The target is the bacterial phosphocarrier protein HPr.

Target sequence: MKHEQTFTIINRLGLHARAAAKFVTTASQFNADIHVSRDSRQVNGKSIMGVMMLAAAKGTEIEVTAEGDDAESALQAIGELIANFFGEGQ

Starting nanobody, numbered sequentially along the chain: EVQLLESGGGEVQPGGSLRLSCAASGFTVSDYSMSWYRQAPGKQREWVSTIMSSGIIYYAESVKGRFTISRDNAKNTLYLQMSSLRAEDTAVYYCARLDIKLSSSSKLSPDMVWGQGTLVTVKP

Here is the predicted structure of the unmutated complex.
């Protein structure tokens, strides 16, 4: 099944190297194909370099598409990670 | 009514250990991301650790390897096992529940529910 959700980046430093690594680590725990879009640019959600290239600062919207049997669980986990400031506390 | 009640704080020597508990009522702990925060005198509240509803765990760099977050779903309780305690760990420790709402068309709208705090003092 294909699921899509828009998220706003809320952590102070945005989707920088450490946050991107955590995004990828979380996404990689799921079998679903995961892609992340900002504007017209789409990247592989399981690629640290791809996710970093989005350059998503605080306040930026990203679209995450997950496709597979665990797609809904993947989006839930990603949403929780983002809402928890990528484990950075702010 | 949603409530979080921390306990287990106290005085401890450097290198010592403590286990903090956070008894939750009004909701099921495993359905939410649960976190520990701490606030030292004169400092801003800082994040310590989170266990997500999925079971994924994160730690602040300053506590990684020394603190362990866990939950006991049967007791509806969140824990923080602290070891190798240092003077800089002295703080009031707070339990927190993250509320989020996901939808196909809208942004996250996160809220936090806080406990009262429990004081941990690491003697010099």
């Amino acid at each position: 099944m294909k699921h899509e959700q828009t998220f706003t980046i809320i952590n102070r430093l945005g989707l920088h190297a450490r946050a991107a690594a955590k995004f990828v680590t979380t996404a990689s725990q799921f079998n679903a194909d995961i892609h992340v879009s900002r504007d017209s640019r789409q990247v592989n959600g399981k690629s640290i370099m791809g996710v970093m290239m989005l350059a998503a600062a605080k306040g930026t919207e990203i679209e995450v598409t997950a496709e597979g049997d665990d797609a809904e669980s993947a989006l839930q986990a990603i949403g929780e990670l983002i809402a928890n400031f990528f484990g950075e506390g702010q | 009514e949603v409530q979080l009640l921390e306990s287990g704080g106290g005085e401890v020597q450097p290198g010592g250990s403590l286990r903090l508990s956070c008894a939750a009522s009004g909701f099921t702990v495993s359905d939410y991301s649960m976190s520990w925060y701490r606030q030292a005198p004169g400092k801003q509240r800082e994040w310590v650790s989170t266990i997500m509803s999925s079971g994924i765990i994160y730690y602040a760099e300053s506590v990684k390897g020394r603190f362990t977050i866990s939950r006991d779903n049967a007791k509806n309780t969140l824990y923080l096992q602290m070891s190798s305690l240092r003077a800089e760990d002295t703080a009031v420790y707070y339990c927190a529940r993250l509320d989020i709402k996901l939808s196909s068309s809208s942004k996250l709208s996160p809220d936090m529910v806080w406990g009262q705090g429990t004081l941990v003092t690491v003697k010099p």

All structures and outcomes here come from computational prediction of the binding interface, not from measurement.

The first variant is Tyr58His+Leu102Val. In the binder's CDR2, Tyr58 lies against target Lys22 and Leu81 and hydrogen-bonds to Thr26, while Leu102 in CDR3 rests on target Phe7 and Gln76. The pair comes out behind the starting design in the prediction and is dropped. The variant cannot be placed reliably on the target, so contacts offer no explanation, and neither mutation can be blamed alone.

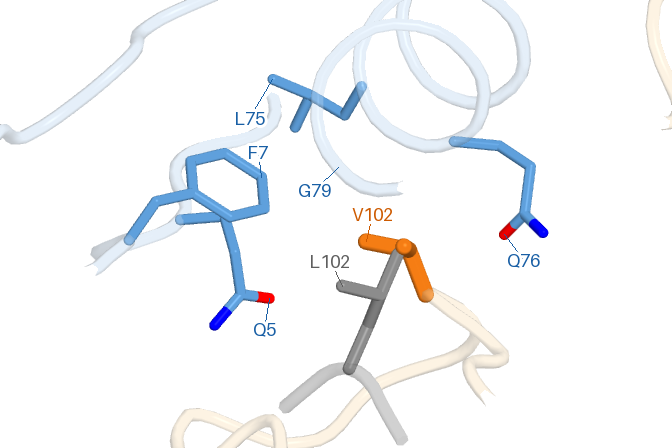
Leu102Val, with the old side chain in gray, the new one in orange, and target Gln5, Phe7, Leu75, Gln76 and Gly79 in blue. Dashes in these pictures mark polar contacts in a single prediction; the text goes by what most predictions agree on, which may be fewer bonds.

Leu102Arg changes only the leucine that meets target Phe7 and Gln76. Predicted binding is about the same, and the starting sequence remains the working design. Arg102 leans on target Gln5 instead. Binder Pro110 gains target Phe85, while binder Lys107 loses its salt bridge and Leu108 its contact with target Phe7. Arginine's long aliphatic stem may partly stand in for leucine.

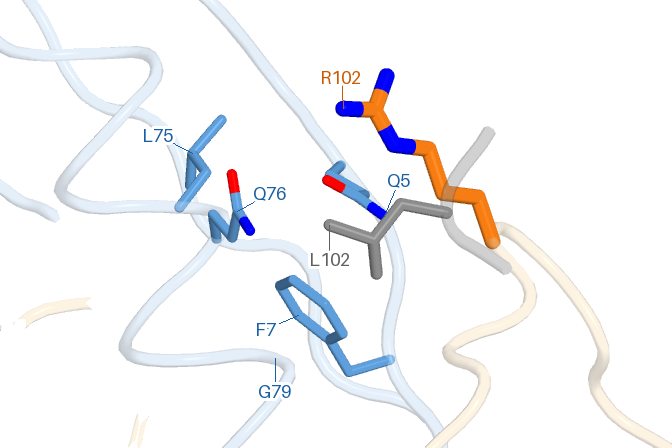
Leu102Arg beside target Gln5, Phe7, Leu75 and Gln76.

Lys107His replaces the CDR3 lysine that lies along target Glu61 and forms a salt bridge with it. The variant comes out level in the prediction and is not kept. His107 only grazes target Thr6, Thr8 and Glu61, and binder Met52 loses target Ala77. The salt bridge appears to contribute little, as is common for charge pairs exposed to water.

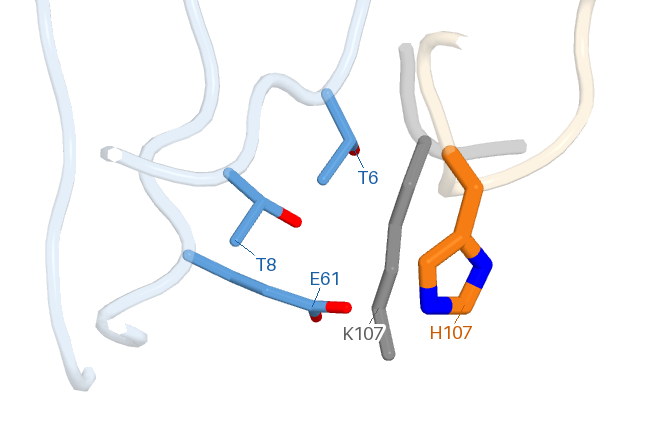
Lys107His with target Thr6, Thr8 and Glu61.

Ser53Asn alters a CDR2 serine that hydrogen-bonds to target Glu80 through both its backbone and its side chain. The mutation is predicted to weaken binding, so serine stays. No dependable bound structure emerges to show why, though the longer amide may fit poorly where a short hydroxyl reaches the carboxylate.

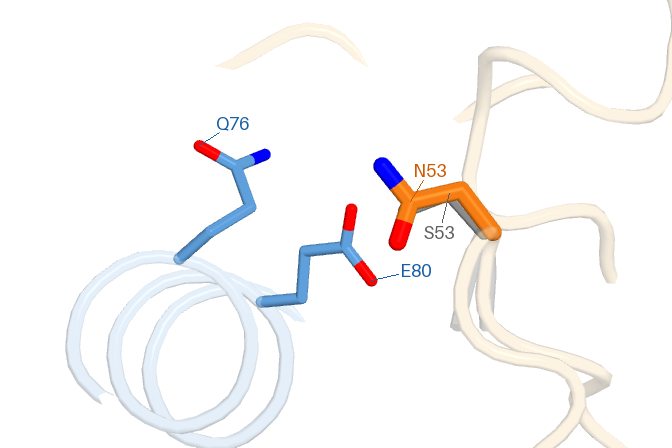
Ser53Asn near target Gln76 and Glu80, with the variant laid onto the earlier design's pose.

Ser103Pro+Ser106Thr changes two CDR3 serines whose backbones hydrogen-bond to target Gln5. The prediction barely moves, and the working design is unchanged. Pro103 merely brushes target Gln5, and Thr106 target Thr8. Binder Lys107 loses its salt bridge, while Pro110 reaches target Phe85. Either the lost bonds matter little here or the new nonpolar contact offsets them.

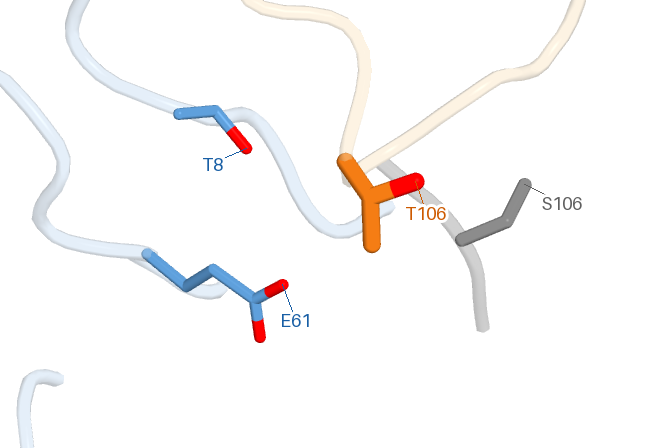
Ser106Thr near target Thr8 and Glu61, with the old binder laid onto the new pose.

Ile100Leu moves the branch point of a CDR3 side chain that sits on Gly79 and Glu80 in a target helix. This variant comes out ahead in the prediction and becomes the working design. Leu100 covers the same residues, and binder Leu98 now also meets target Glu80, although Lys107 loses its salt bridge to target Glu61. Leucine's shape probably suits the shallow surface over the glycine better.

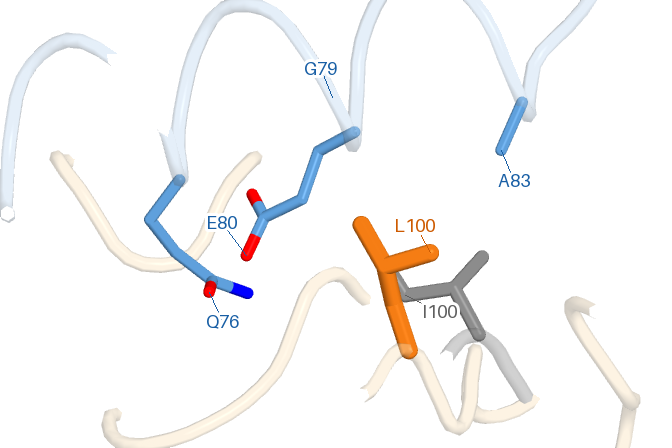
Ile100Leu against target Gln76, Gly79, Glu80 and Ala83.

Ser54Ile puts a larger, nonpolar group at a CDR2 position where serine only skims target Phe30 and Ala77. It is predicted to strengthen binding and is carried forward. Ile54 settles against both residues, and covering this hydrophobic patch is the likely gain. Its neighbors adjust: binder Ile56 leaves target Thr26 and Gln29, and Tyr58 trades its hydrogen bond to target Thr26 for contact with Gly87.

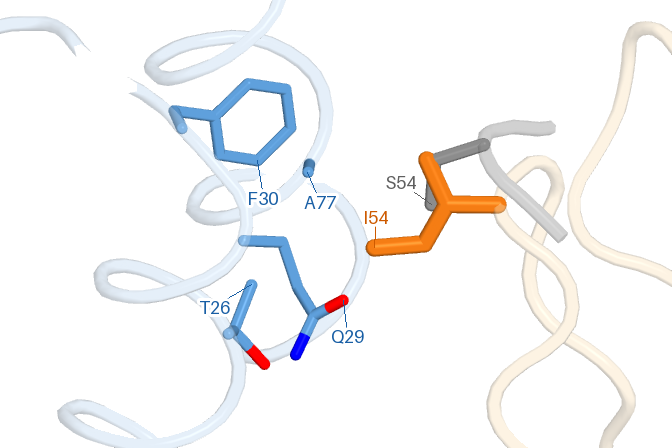
Ser54Ile with target Thr26, Gln29, Phe30 and Ala77.

Leu108Ala shortens a CDR3 side chain that rests on target Phe7. The prediction puts the variant ahead, and alanine joins the working design. Ala108 contacts target Gln5 and Phe7 and makes a backbone-to-backbone hydrogen bond with Thr6. Binder Ser106 regains its backbone bond to target Gln5, and Lys107 lies against target Thr6 and Glu61. Less bulk seems to let the loop approach the target strand closely enough for the main chains to pair.

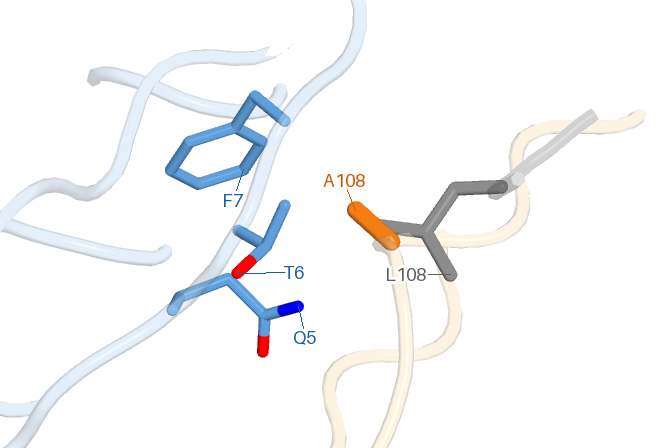
Leu108Ala alongside target Gln5, Thr6 and Phe7.

Ser53Val exchanges the serine whose backbone and hydroxyl both bond to target Glu80 for a branched hydrocarbon. The variant falls far behind in the prediction and is discarded. Val53 keeps the backbone bond and touches Glu80, but the side-chain bond is gone, and binder Ile54 loses target Ala77. A nonpolar group probably shields the carboxylate from water without giving it a partner.

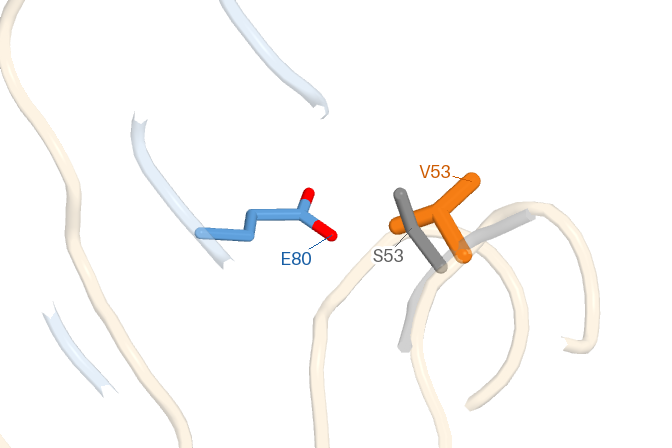
Ser53Val next to target Glu80.

Leu100Asn+Ser106Leu changes the binder leucine over target Gly79 and Glu80, along with a serine whose backbone bonds to target Gln5. Together they are predicted to weaken binding greatly, and neither is kept. Asn100 hardly reaches target Gly79 and Ala83, and Leu106 only grazes target Thr8. Binder Leu102 and Lys107 also lose contacts, while Pro110 gains target Ile10 and Phe85. CDR3 appears to shift, but this variant alone cannot show which mutation is responsible.

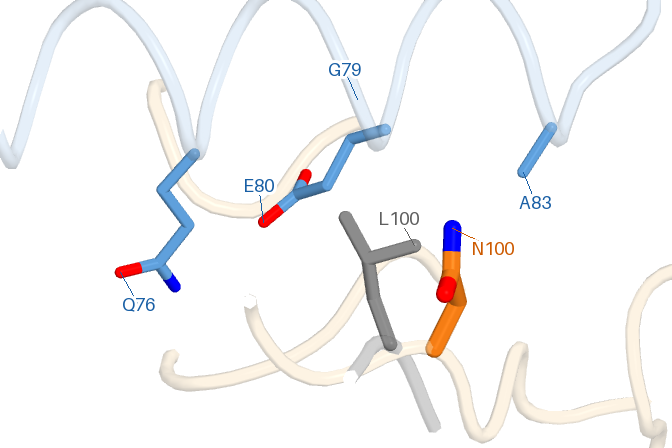
Leu100Asn with target Gln76, Gly79, Glu80 and Ala83.

Pro110Leu replaces a CDR3 proline in contact with target Ala83. It comes out behind in the prediction, so proline remains. Leu110 touches the same alanine, and the contacts do not explain the difference. The proline ring may help hold the loop's shape.

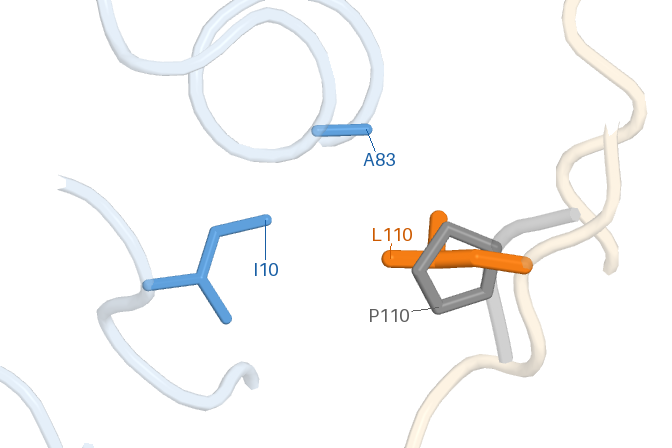
Pro110Leu near target Ile10 and Ala83.

Leu100Arg places a long, charged side chain where leucine covers target Gly79 and Glu80. Predicted binding weakens sharply, and the working design keeps leucine. Arg100 forms no salt bridge with Glu80 and only brushes target Gln76. Binder Leu102 loses target Leu75, and Ser103 and Ser106 lose their bonds to target Gln5. New contacts from binder Ile56 and Pro110 do not compensate. The site seems to need a compact nonpolar group that seats CDR3 on the helix.

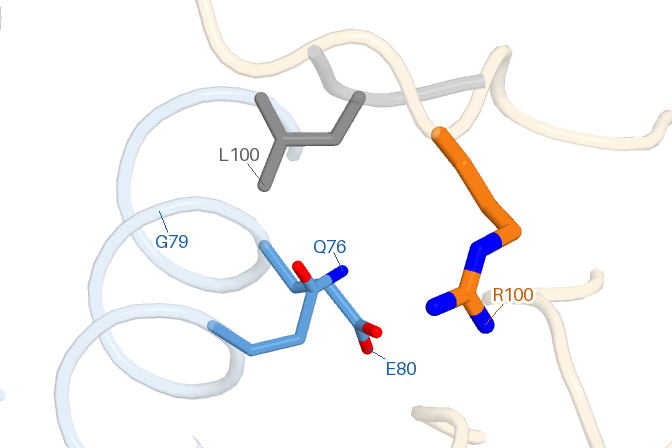
Leu100Arg with target Gln76, Gly79 and Glu80.

Ser33Gly removes a CDR1 side chain at a position that touches target Glu80 and hydrogen-bonds to Asn84. The prediction shows no real change, and serine is retained. Gly33 has only faint contact with Glu80, but binder Trp47 and Thr50 now hydrogen-bond to target Asn84, which may make up for the loss.

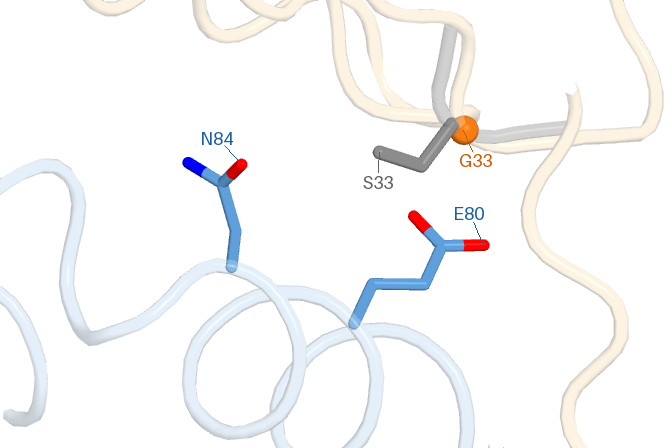
Ser33Gly beside target Glu80 and Asn84.

Ser106Leu, now on its own, changes the serine whose backbone bonds to target Gln5. It comes out even with the working design in the prediction and is not adopted. Leu106 keeps that bond, which needs no particular side chain. This points to Leu100Asn as the likely main cause of the earlier pair's large loss.

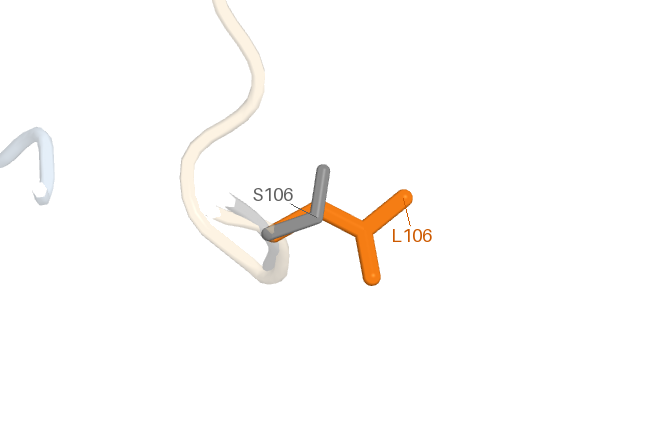
Ser106Leu, with no target residue close enough to be drawn.

Leu102Gly strips away a side chain that now lies among target Gln5, Phe7, Leu75 and Gln76. The mutation is predicted to weaken binding and is left out. Gly102 makes no consistent contact, binder Ser103 and Ser106 lose their bonds to target Gln5, and Lys107 leaves target Thr6, though Pro110 gains target Phe85. Since arginine is tolerated in the starting design, a sizeable side chain may matter more here than strict hydrophobicity. Glycine's flexibility could also loosen the loop.

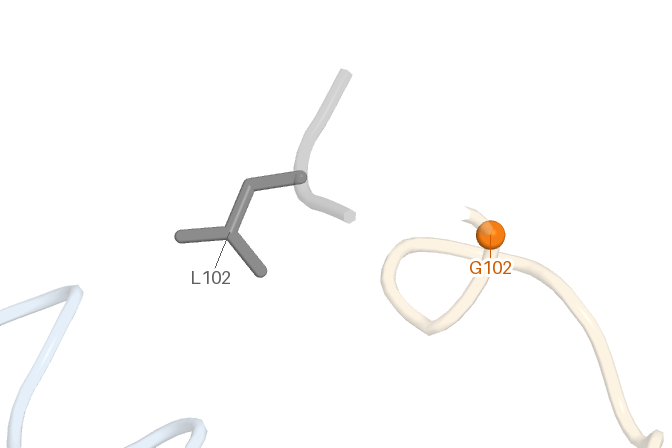
Leu102Gly, with the old binder laid onto the new pose and no target residue close enough to be drawn.

Tyr58Leu+Lys107Pro involves both CDR2 and CDR3. Tyr58 contacts target Lys22, Leu81 and Gly87, while Lys107 touches target Thr6 and, in this model, forms a salt bridge with Glu61. The pair comes out ahead in the prediction, and both mutations enter the working design. Leu58 keeps target Lys22 and Gly87, and Pro107 keeps target Thr6. Binder Thr50 gains a hydrogen bond to target Asn84 and Met52 meets target Glu80, while Trp47 loses target Glu88 and Leu102 loses target Gln76. Proline may stiffen CDR3, or leucine may let CDR2 settle closer, but their effects cannot be separated.

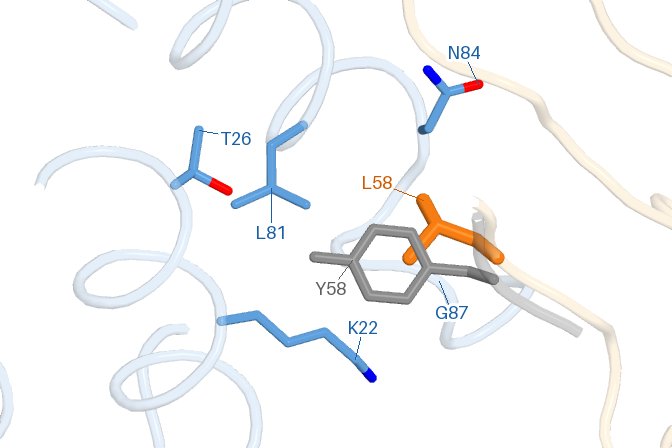
Tyr58Leu among target Lys22, Thr26, Leu81, Asn84 and Gly87.

Thr50Arg lengthens and charges the CDR2 residue that touches and hydrogen-bonds to target Asn84. The prediction places it far behind, so threonine stays. Arg50 still makes both interactions, but binder Ser33 loses its bond to Asn84, Ile56 loses target Thr26, and Leu100 loses target Glu80. The extra bulk probably pushes neighboring parts of the interface apart.

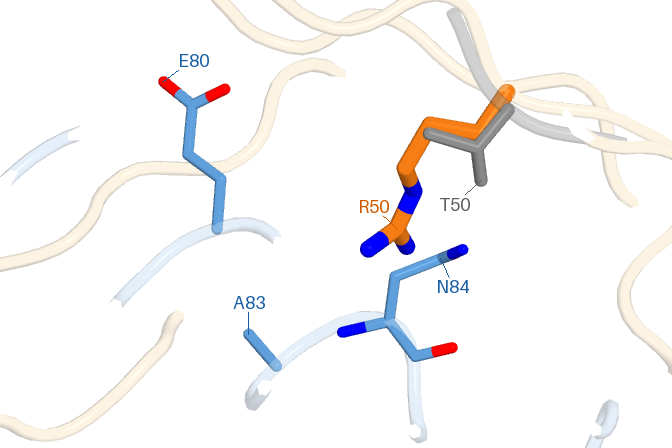
Thr50Arg with target Glu80, Ala83 and Asn84.

Leu58Val shortens the CDR2 side chain lying against target Lys22 and Gly87. It is predicted to weaken binding substantially, and leucine is kept. Val58 reaches only Gly87, and binder Ile56 loses target Thr26. Valine appears too short to meet target Lys22, which both tyrosine and leucine contact.

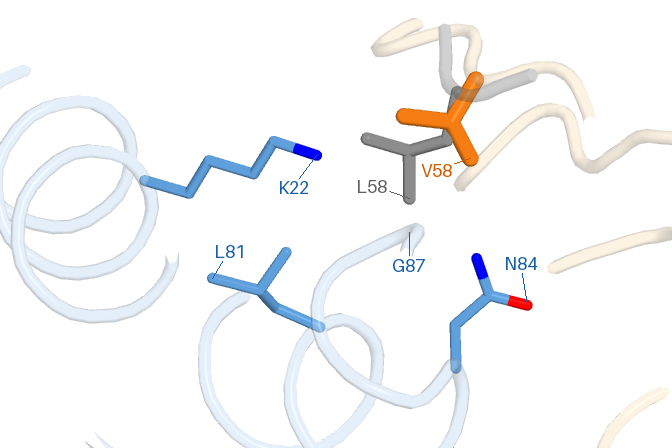
Leu58Val near target Lys22, Leu81, Asn84 and Gly87.

The best design overall carries Ser54Ile+Tyr58Leu+Ile100Leu+Lys107Pro+Leu108Ala. It comes out far ahead of the starting nanobody in the prediction, and its interface is modelled with confidence.

Final sequence: EVQLLESGGGEVQPGGSLRLSCAASGFTVSDYSMSWYRQAPGKQREWVSTIMSIGIILYAESVKGRFTISRDNAKNTLYLQMSSLRAEDTAVYYCARLDLKLSSSSPASPDMVWGQGTLVTVKP

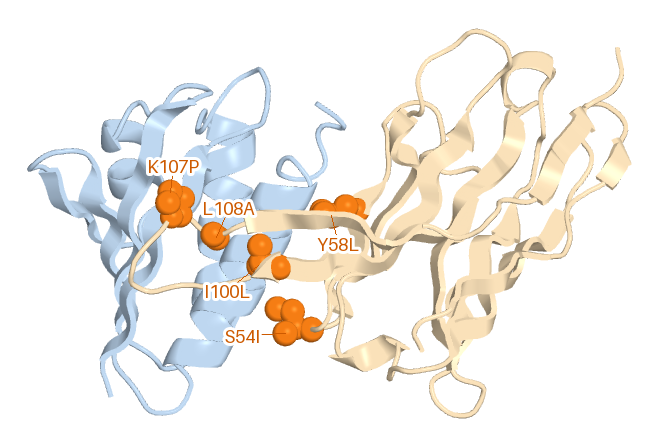
The whole final complex, with the target in pale blue, the binder in pale orange, and side chains that differ from the start as orange spheres.

The predictions favor a binder that fits closely around the target helix bearing Gly79, Glu80 and Asn84. They prefer leucine at binder position 100, over the glycine, and serine at 53, bonding to the glutamate through backbone and hydroxyl. A compact polar residue such as threonine at 50 suits target Asn84. Nearby, they favor a hydrophobic residue at binder position 54 for target Phe30 and Ala77, and one at 58 long enough to reach target Lys22.

Along the target strand from Gln5 to Phe7, the predictions favor close backbone contact, with a small alanine at binder position 108, a substantial side chain at 102 and proline at 110. Proline at 107 is supported only in combination with Leu58. Binder positions 33 and 106 tolerate the changes tried, and the salt bridge to target Glu61 appears dispensable. The changes to avoid, by these predictions, are arginine at 50 or 100, probably asparagine at 100, valine or asparagine at 53, valine at 58, glycine at 102 and leucine at 110.